Side-chain replacements in a minibinder against a bacterial DUF4920 domain-containing protein

The target was a bacterial DUF4920 domain-containing protein, with the sequence: MKKTMLAILFFVISISYIHAGNGNKYGKEITLKEKTKISSILADPQKYLGKTVLVEGTVVAVCEKRGCWMELASDEKFQKIKIKVKDGEIVFPLEEAGKTALVEGTVYEIKMTKEQAIEAAKHEAEEHGTKFDPASVKGPVTLYQIKGLGAVIK

The starting minibinder had the sequence: QQNQGGGTPAQRRRRREEREYREQFFELMRKFRRAIRHVARKYGPNSKQVRSLKKSIRRYVKKNYPEVTDEAIDYQMDMQ

The predicted pose of the binder on its target:
Amino acid sequence: MKKTMLAILFFVISISYIHAGNGNKYGKEITLKEKTKISSILADPQKYLGKTVLVEGTVVAVCEKRGCWMELASDEKFQKIKIKVKDGEIVFPLEEAGKTALVEGTVYEIKMTKEQAIEAAKHEAEEHGTKFDPASVKGPVTLYQIKGLGAVIK
Amino acid sequence: QQNQGGGTPAQRRRRREEREYREQFFELMRKFRRAIRHVARKYGPNSKQVRSLKKSIRRYVKKNYPEVTDEAIDYQMDMQ
């Protein structure tokens, strides 16, 4: 049983991390028990539109100004999803960068015209101190994000 | 070996992927540096909060960018 020993060892490690977590709690109590992979949402976003999901990922960015959004890395490399919260209701501190977040929230889409996508990318580049070439936007863009209702970050 | 803007479709795709990889790494490190600076201003540059944040960042970067050395990670975290 070539993979059974690895699974058992990994399971034990996972249990230990669960017991060590006194994580910071944000928003409403998490009610969902089953996690949905971020990669599954991004691979077939239409399946999840309007649905409440429980996702897990590493915090790779937090809004510096008001803490009203954060980005979670997916279980697949080079994918990420933004968790947006209602302004003033939830504040994610920058200290949470690099930690693991468990987030319950509702999947939604943002459809942007080419012009809207140019403006959004320009704003993001200014926020991150990077250069942006408007010609890199080839047409309309649809983004998928999560409206965060509750989170635990540890 | 066509590094100057030509090549087969597969070669062009590989070059794009490599560039995207490097760009994503540097963008990520800029975001992490902003978080480190914020925490350092709030708690002090030698605080346990800064050390804990750097430890979490280092762990994530080593997992997702395994070819980057520990010294390079530390350099990127400590840049202004």

All structures and changes in binding described here were computed, not measured.

In round 1, binder Lys31 to Tyr left predicted binding about the same. On helix 1, the lysine had touched target Ala61 and His128 and formed a salt bridge with Glu71, but lay near the like charge of Lys80. Tyrosine packed against target Val60 and Ala61 and hydrogen-bonded to the Val62 backbone, apparently an even trade. The starting design remained the baseline.

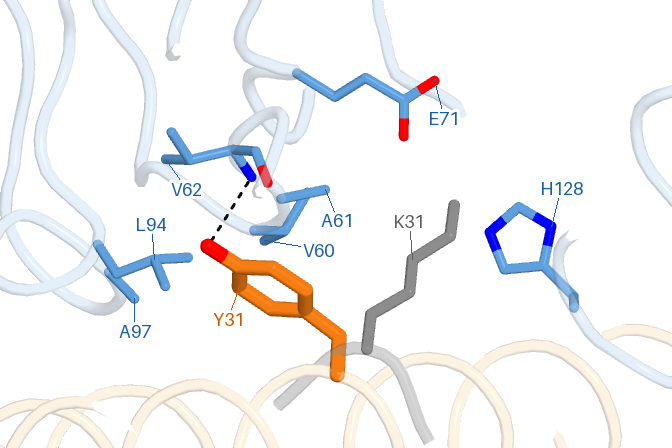
Binder Lys31 to Tyr, with the old side chain in gray, the new one in orange and target residues, including Val60, Ala61, Val62 and Glu71, in blue. In every panel, a dashed line is a polar contact in that particular model; the text counts only contacts that most of the models share.

Round 2 changed His38 to Tyr on helix 1, and predicted binding was weaker. The histidine had rested against target Leu94. The variant could not be placed reliably, so a poor fit of the larger ring is only a possibility. Histidine was kept.

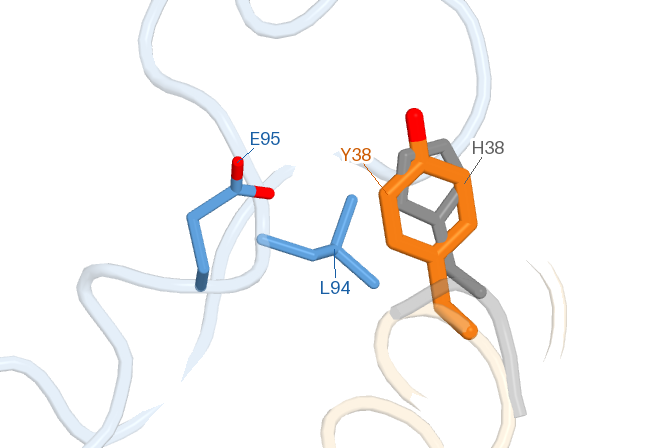
Binder His38 to Tyr, beside target Leu94 and Glu95.

With Val39 to Lys in round 3, the binder was predicted to bind worse. This helix 1 valine had packed against target Glu95. Although lysine could in principle pair with that glutamate, no dependable binding arrangement emerged, and the replacement was dropped.

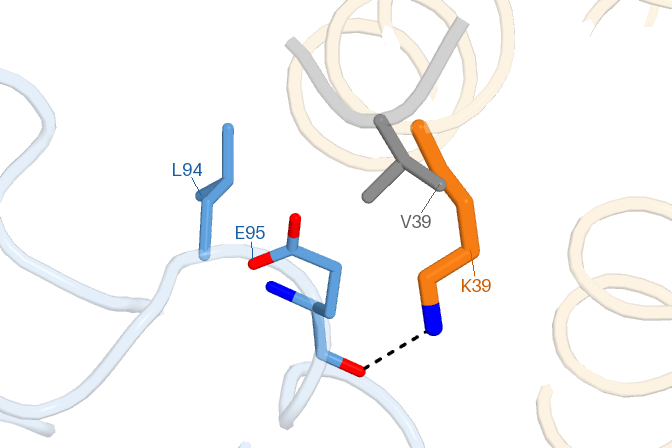
Binder Val39 to Lys, beside target Leu94 and Glu95.

Round 4 tried Val39 to His, and the predicted effect was negative. The position of the binder was again uncertain. Together with the lysine result, this suggested that a compact nonpolar group suited the contact with target Glu95 better than a larger polar one. Valine stayed.

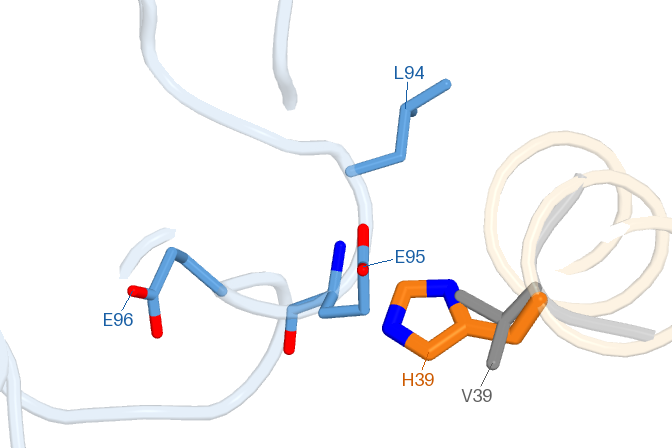
Binder Val39 to His, overlaid on the earlier design's pose, near target Leu94, Glu95 and Glu96.

Round 5 combined Tyr60 to Ser with Tyr65 to Phe, with little change in predicted binding. On helix 2, Tyr60 had covered target Thr58, Val60 and Ala73, whereas serine touched only Gly98. Loop position 65 made no steady contact with either side chain. The contacts did not explain why losing the ring's packing cost so little, and neither replacement was adopted.

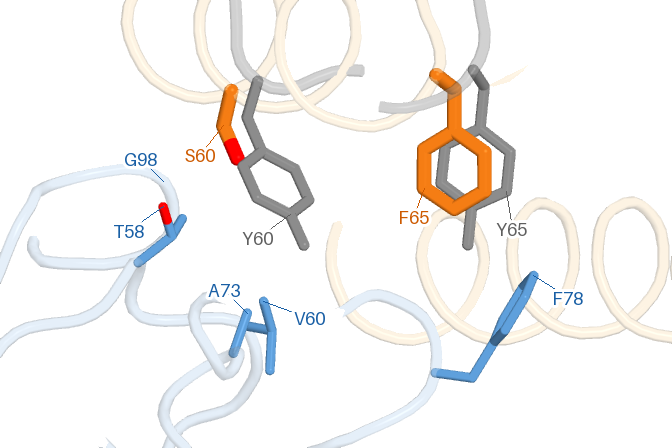
Binder Tyr60 to Ser and Tyr65 to Phe, with target Thr58, Val60, Ala73, Phe78 and Gly98.

In round 6, Lys31 to Asn made the design far more likely to bind, by the model. Asparagine kept only the contact with target Ala61, giving up the Glu71 salt bridge, the His128 contact and the proximity to Lys80. Relief of charge repulsion was probably not the whole reason, since tyrosine had also removed the charge. A short polar side chain may simply have fitted better. This variant became the baseline.

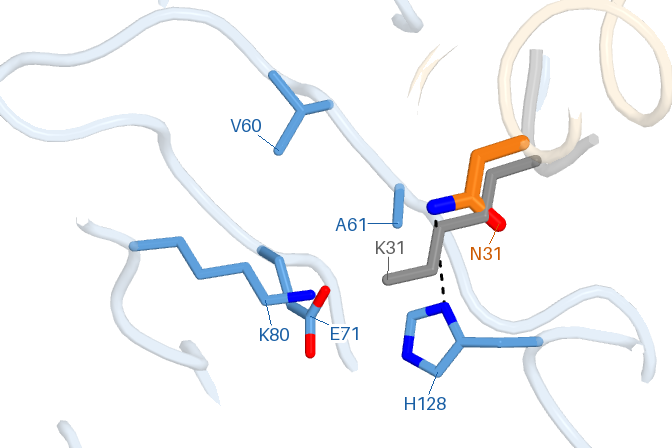
Binder Lys31 to Asn, with target Ala61, Glu71, Lys80 and His128.

Round 7 replaced Asn31 with Leu, and the binder was predicted to bind much more weakly. The asparagine had sat against target Ala61, while the leucine variant had no reliable placement. The two side chains are similar in size, which suggested that the amide's polarity or flat shape mattered. Asparagine was retained.

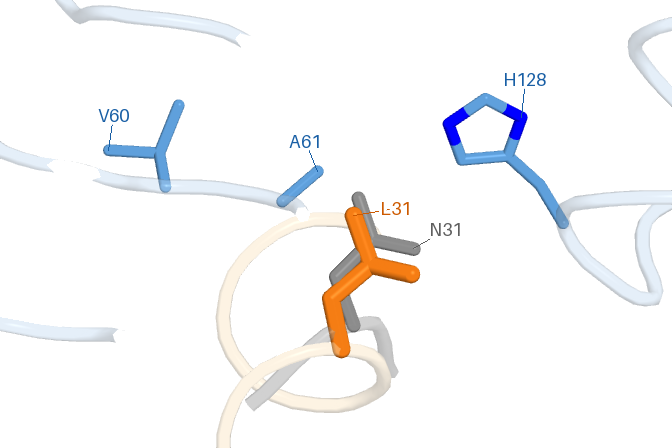
Binder Asn31 to Leu, near target Val60, Ala61 and His128.

Predicted binding after Phe32 to Leu, in round 8, was much weaker. From helix 1, the phenylalanine had spanned target Val60, Ala97 and Gly98. The variant's contacts could not be assigned, but leucine may have been too small to cover this patch of short residues. The baseline was unchanged.

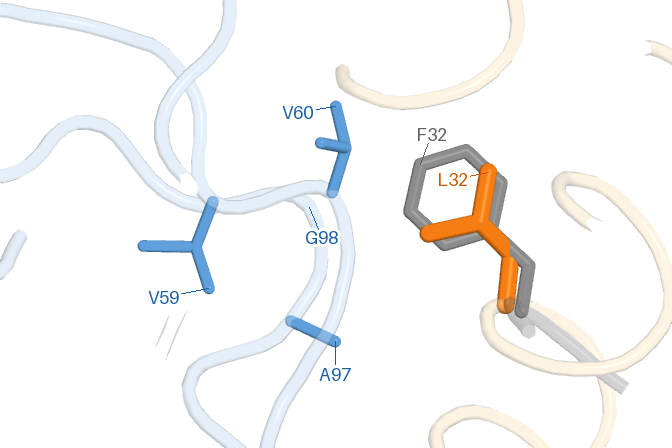
Binder Phe32 to Leu, facing target Val59, Val60, Ala97 and Gly98.

In round 9, Leu53 to Tyr on helix 2 had a strongly negative predicted effect. Tyrosine preserved the leucine's packing against target Ala97 and added a hydrogen bond to its backbone. However, binder Phe32 lost its contact with target Val60, binder Tyr43 its hydrogen bond to target Glu95, and binder Ser56 its contact with target Gly98. The bulky ring seemed to displace its neighbors, and it was discarded.

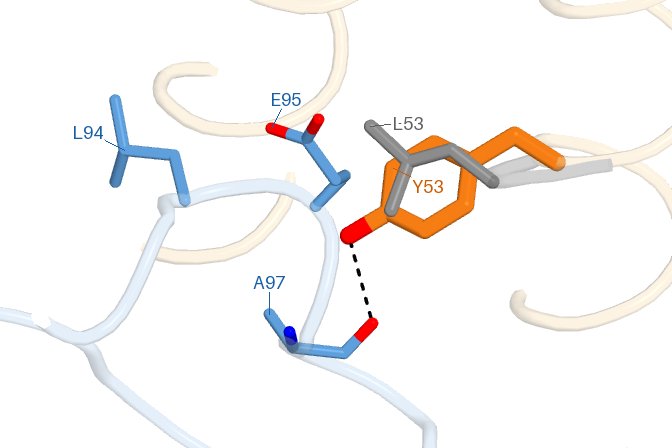
Binder Leu53 to Tyr, beside target Leu94, Glu95 and Ala97.

Round 10 changed Ile57 to Leu on helix 2, and predicted binding was essentially unaltered. Isoleucine had only grazed target Ala97. Leucine packed against it, but binder Ser56 lost touch with target Gly98, perhaps cancelling the gain. Isoleucine remained.

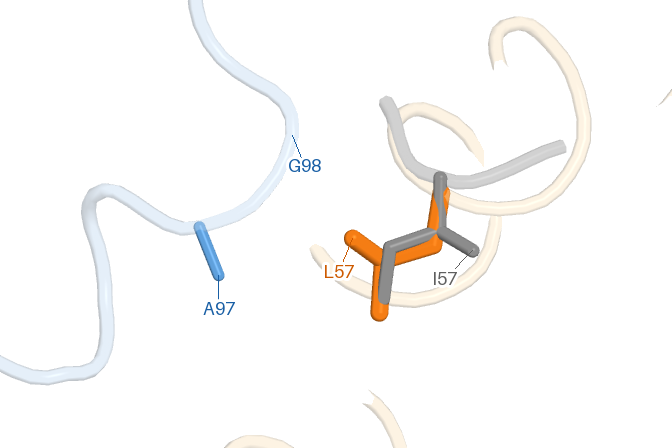
Binder Ile57 to Leu, near target Ala97 and Gly98.

Round 11 paired Asn31 to His with Lys42 to Leu, and the design was predicted to bind far worse. No trustworthy complex was obtained. The pair put a larger ring where asparagine had met target Ala61, and removed the helix 1 charge that had formed a salt bridge with target Glu95. Either could have been responsible, and both were dropped.

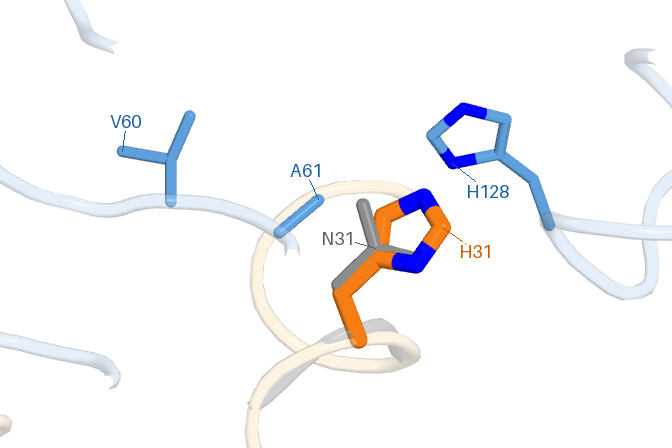
Binder Asn31 to His, overlaid on the earlier design's pose, near target Val60, Ala61 and His128.

With Arg34 to Glu in round 12, the design was less likely to bind, by the model. This helix 1 arginine had packed against target Glu64 and His128 and hydrogen-bonded to the His128 backbone. Glutamate lost the His128 contacts and brought a negative charge close to Glu64, a likely source of repulsion. Arginine was kept.

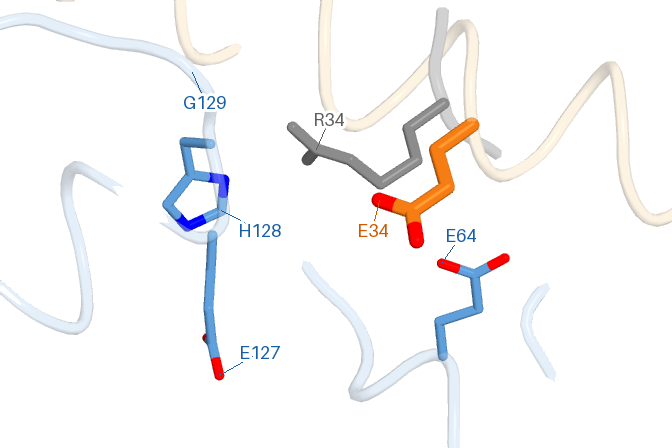
Binder Arg34 to Glu, with target Glu64, Glu127 and His128.

In round 13, Asn31 to Val together with Val39 to Tyr made predicted binding far weaker. The binder could not be positioned with confidence, so the fate of the contacts with target Ala61 and Glu95 was unknown. A nonpolar residue at 31 and larger ones at 39 had each been unfavorable before, but their shares here could not be separated. The baseline stood.

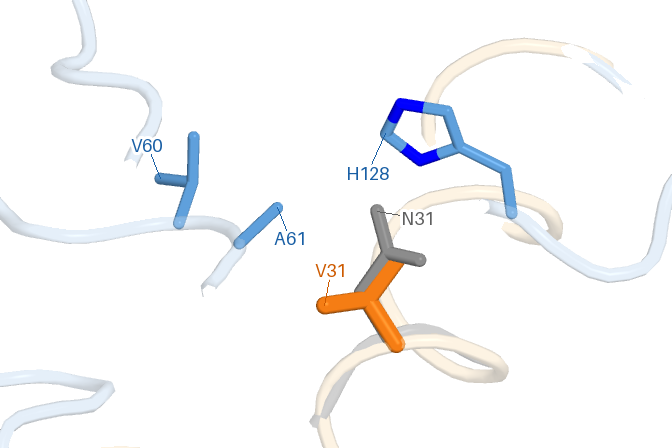
Binder Asn31 to Val, overlaid on the earlier design's pose, near target Val60, Ala61 and His128.

Round 14 introduced Glu20 to Leu and Leu53 to Gln, and the binder was predicted to bind more tightly. Position 20, on helix 1, had no steady target contact before or after. Glutamine exchanged the leucine's packing on target Ala97 for hydrogen bonds to the backbones of Leu94 and Ala97, while binder Arg41 lost a salt bridge with target Glu64. A slender amide may have reached this backbone without the disruption seen with tyrosine, although neither replacement was tested alone. Both entered the baseline.

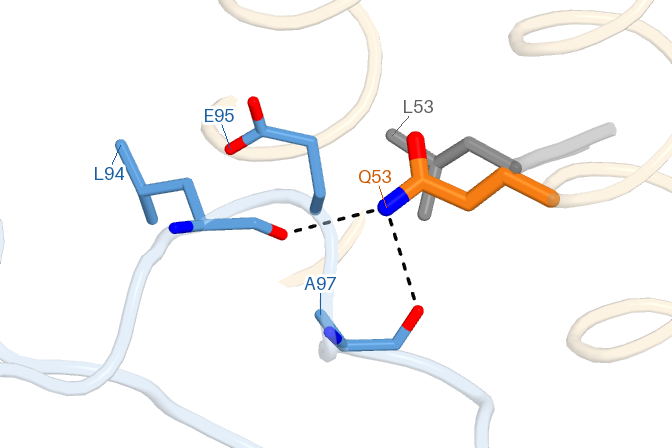
Binder Leu53 to Gln, with target Leu94, Glu95 and Ala97.

In round 15, the predicted effect of Gln24 to Phe on helix 1 was positive. Glutamine had touched only target Phe78, whereas the ring also packed against Gln79 and Lys80. In the binder's loop, Tyr65 gained contacts with target Lys77 and Phe78, and Glu67 formed a salt bridge with that lysine. The broader coverage apparently outweighed a lost contact between binder Phe32 and target Ala97. The replacement was carried forward.

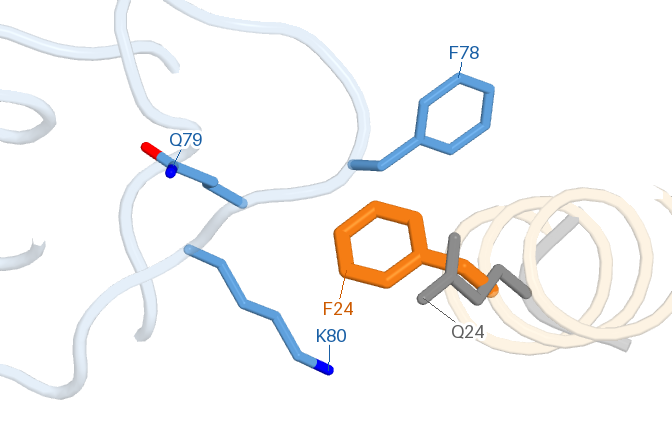
Binder Gln24 to Phe, against target Phe78, Gln79 and Lys80.

Round 16 combined Tyr21 to Phe with Gln53 to Leu, and predicted binding was weaker. Either ring at helix 1 position 21 packed on target Phe78. Leucine returned to packing on target Ala97 without the backbone hydrogen bonds. New contacts of binder Leu20 with target Phe78, and of binder Phe32 with target Ala97, did not compensate. This was consistent with a benefit from Gln53, though the missing Tyr21 hydroxyl could also have mattered. Neither replacement was kept.

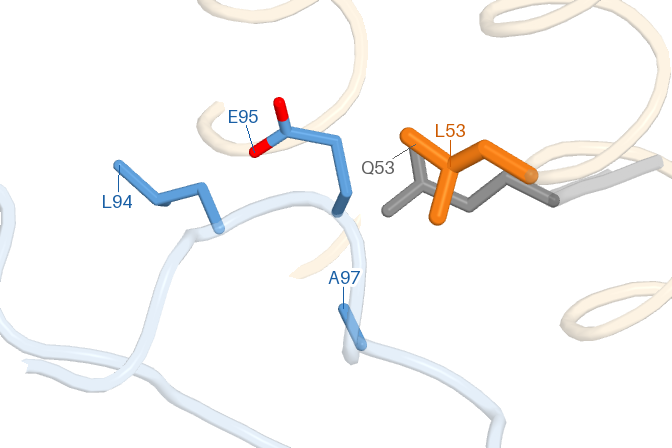
Binder Gln53 to Leu, with target Leu94, Glu95 and Ala97.

After Arg34 to Ala in round 17, the design was predicted to bind about as well as the baseline. Arginine had made packing contact and a salt bridge with target Glu64, and a hydrogen bond to His128; alanine merely brushed Glu64. Those interactions thus seemed dispensable, and the earlier glutamate penalty probably reflected repulsion more than their loss. Arginine stayed.

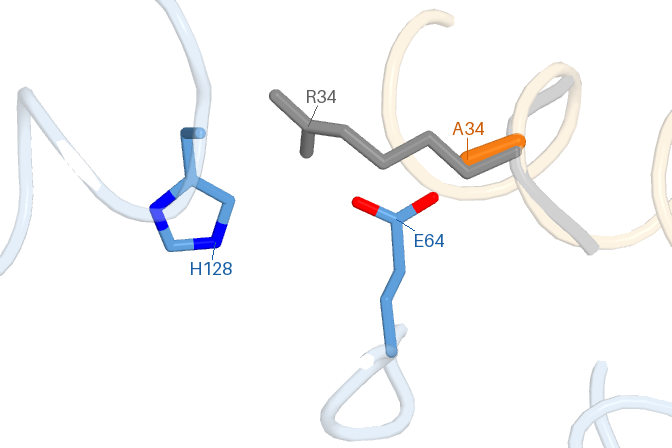
Binder Arg34 to Ala, near target Glu64 and His128.

Round 18 made the replacements Ser56 to Asn and Lys63 to Glu, both on helix 2, with no appreciable predicted effect. Asparagine touched target Gly98 as serine had, and position 63 had no lasting target contact with either charge. Neither was adopted.

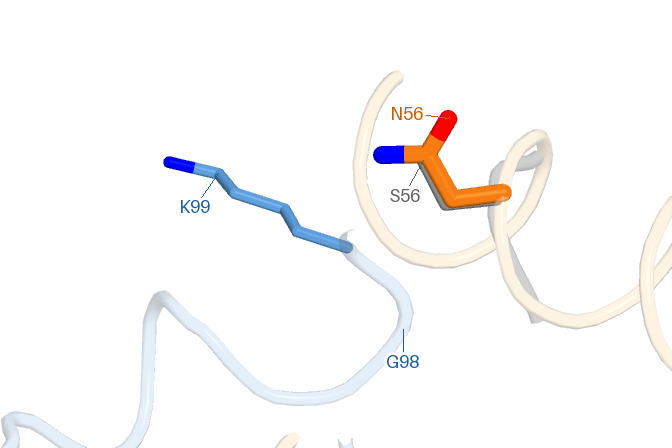
Binder Ser56 to Asn, beside target Gly98 and Lys99.

The best design was the one from round 15, carrying Glu20 to Leu, Gln24 to Phe, Lys31 to Asn and Leu53 to Gln. It had a confidently modelled interface and was predicted to bind far better than the starting design.

Its sequence was: QQNQGGGTPAQRRRRREERLYREFFFELMRNFRRAIRHVARKYGPNSKQVRSQKKSIRRYVKKNYPEVTDEAIDYQMDMQ

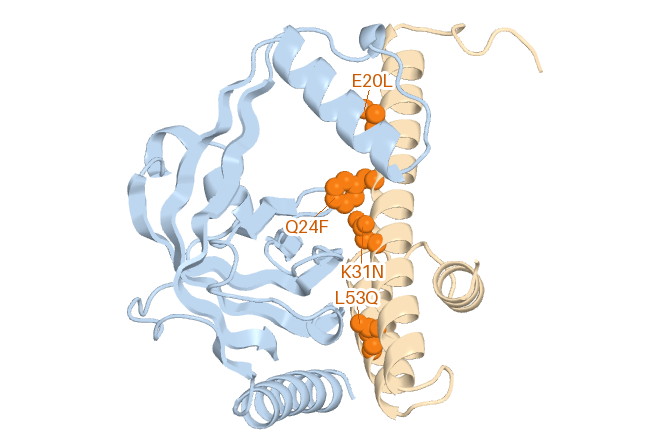
The final complex, with the target in pale blue, the binder in pale orange and side chains that differ from the start as orange spheres.

The predictions favored a binder whose helix 1 carried most of the interface: a short polar asparagine at 31 against target Ala61, phenylalanine at 32 over target Val60, and an aromatic ring at 24 along target Phe78 to Lys80. They also favored keeping binder His38 and a compact Val39 against target Leu94 and Glu95, respectively. Binder Lys42 and Tyr43 made polar contacts with that glutamate, but were never varied alone. On helix 2, glutamine at 53, hydrogen-bonding to the target backbone, appeared preferable, although its effect was not isolated. Binder positions 56, 57, 60 and 63 seemed tolerant of the replacements tried, and position 34 accepted alanine. The predictions argued against leucine at 31 or 32, tyrosine at 38 or 53, larger polar side chains at 39, and a negative charge at 34 facing target Glu64.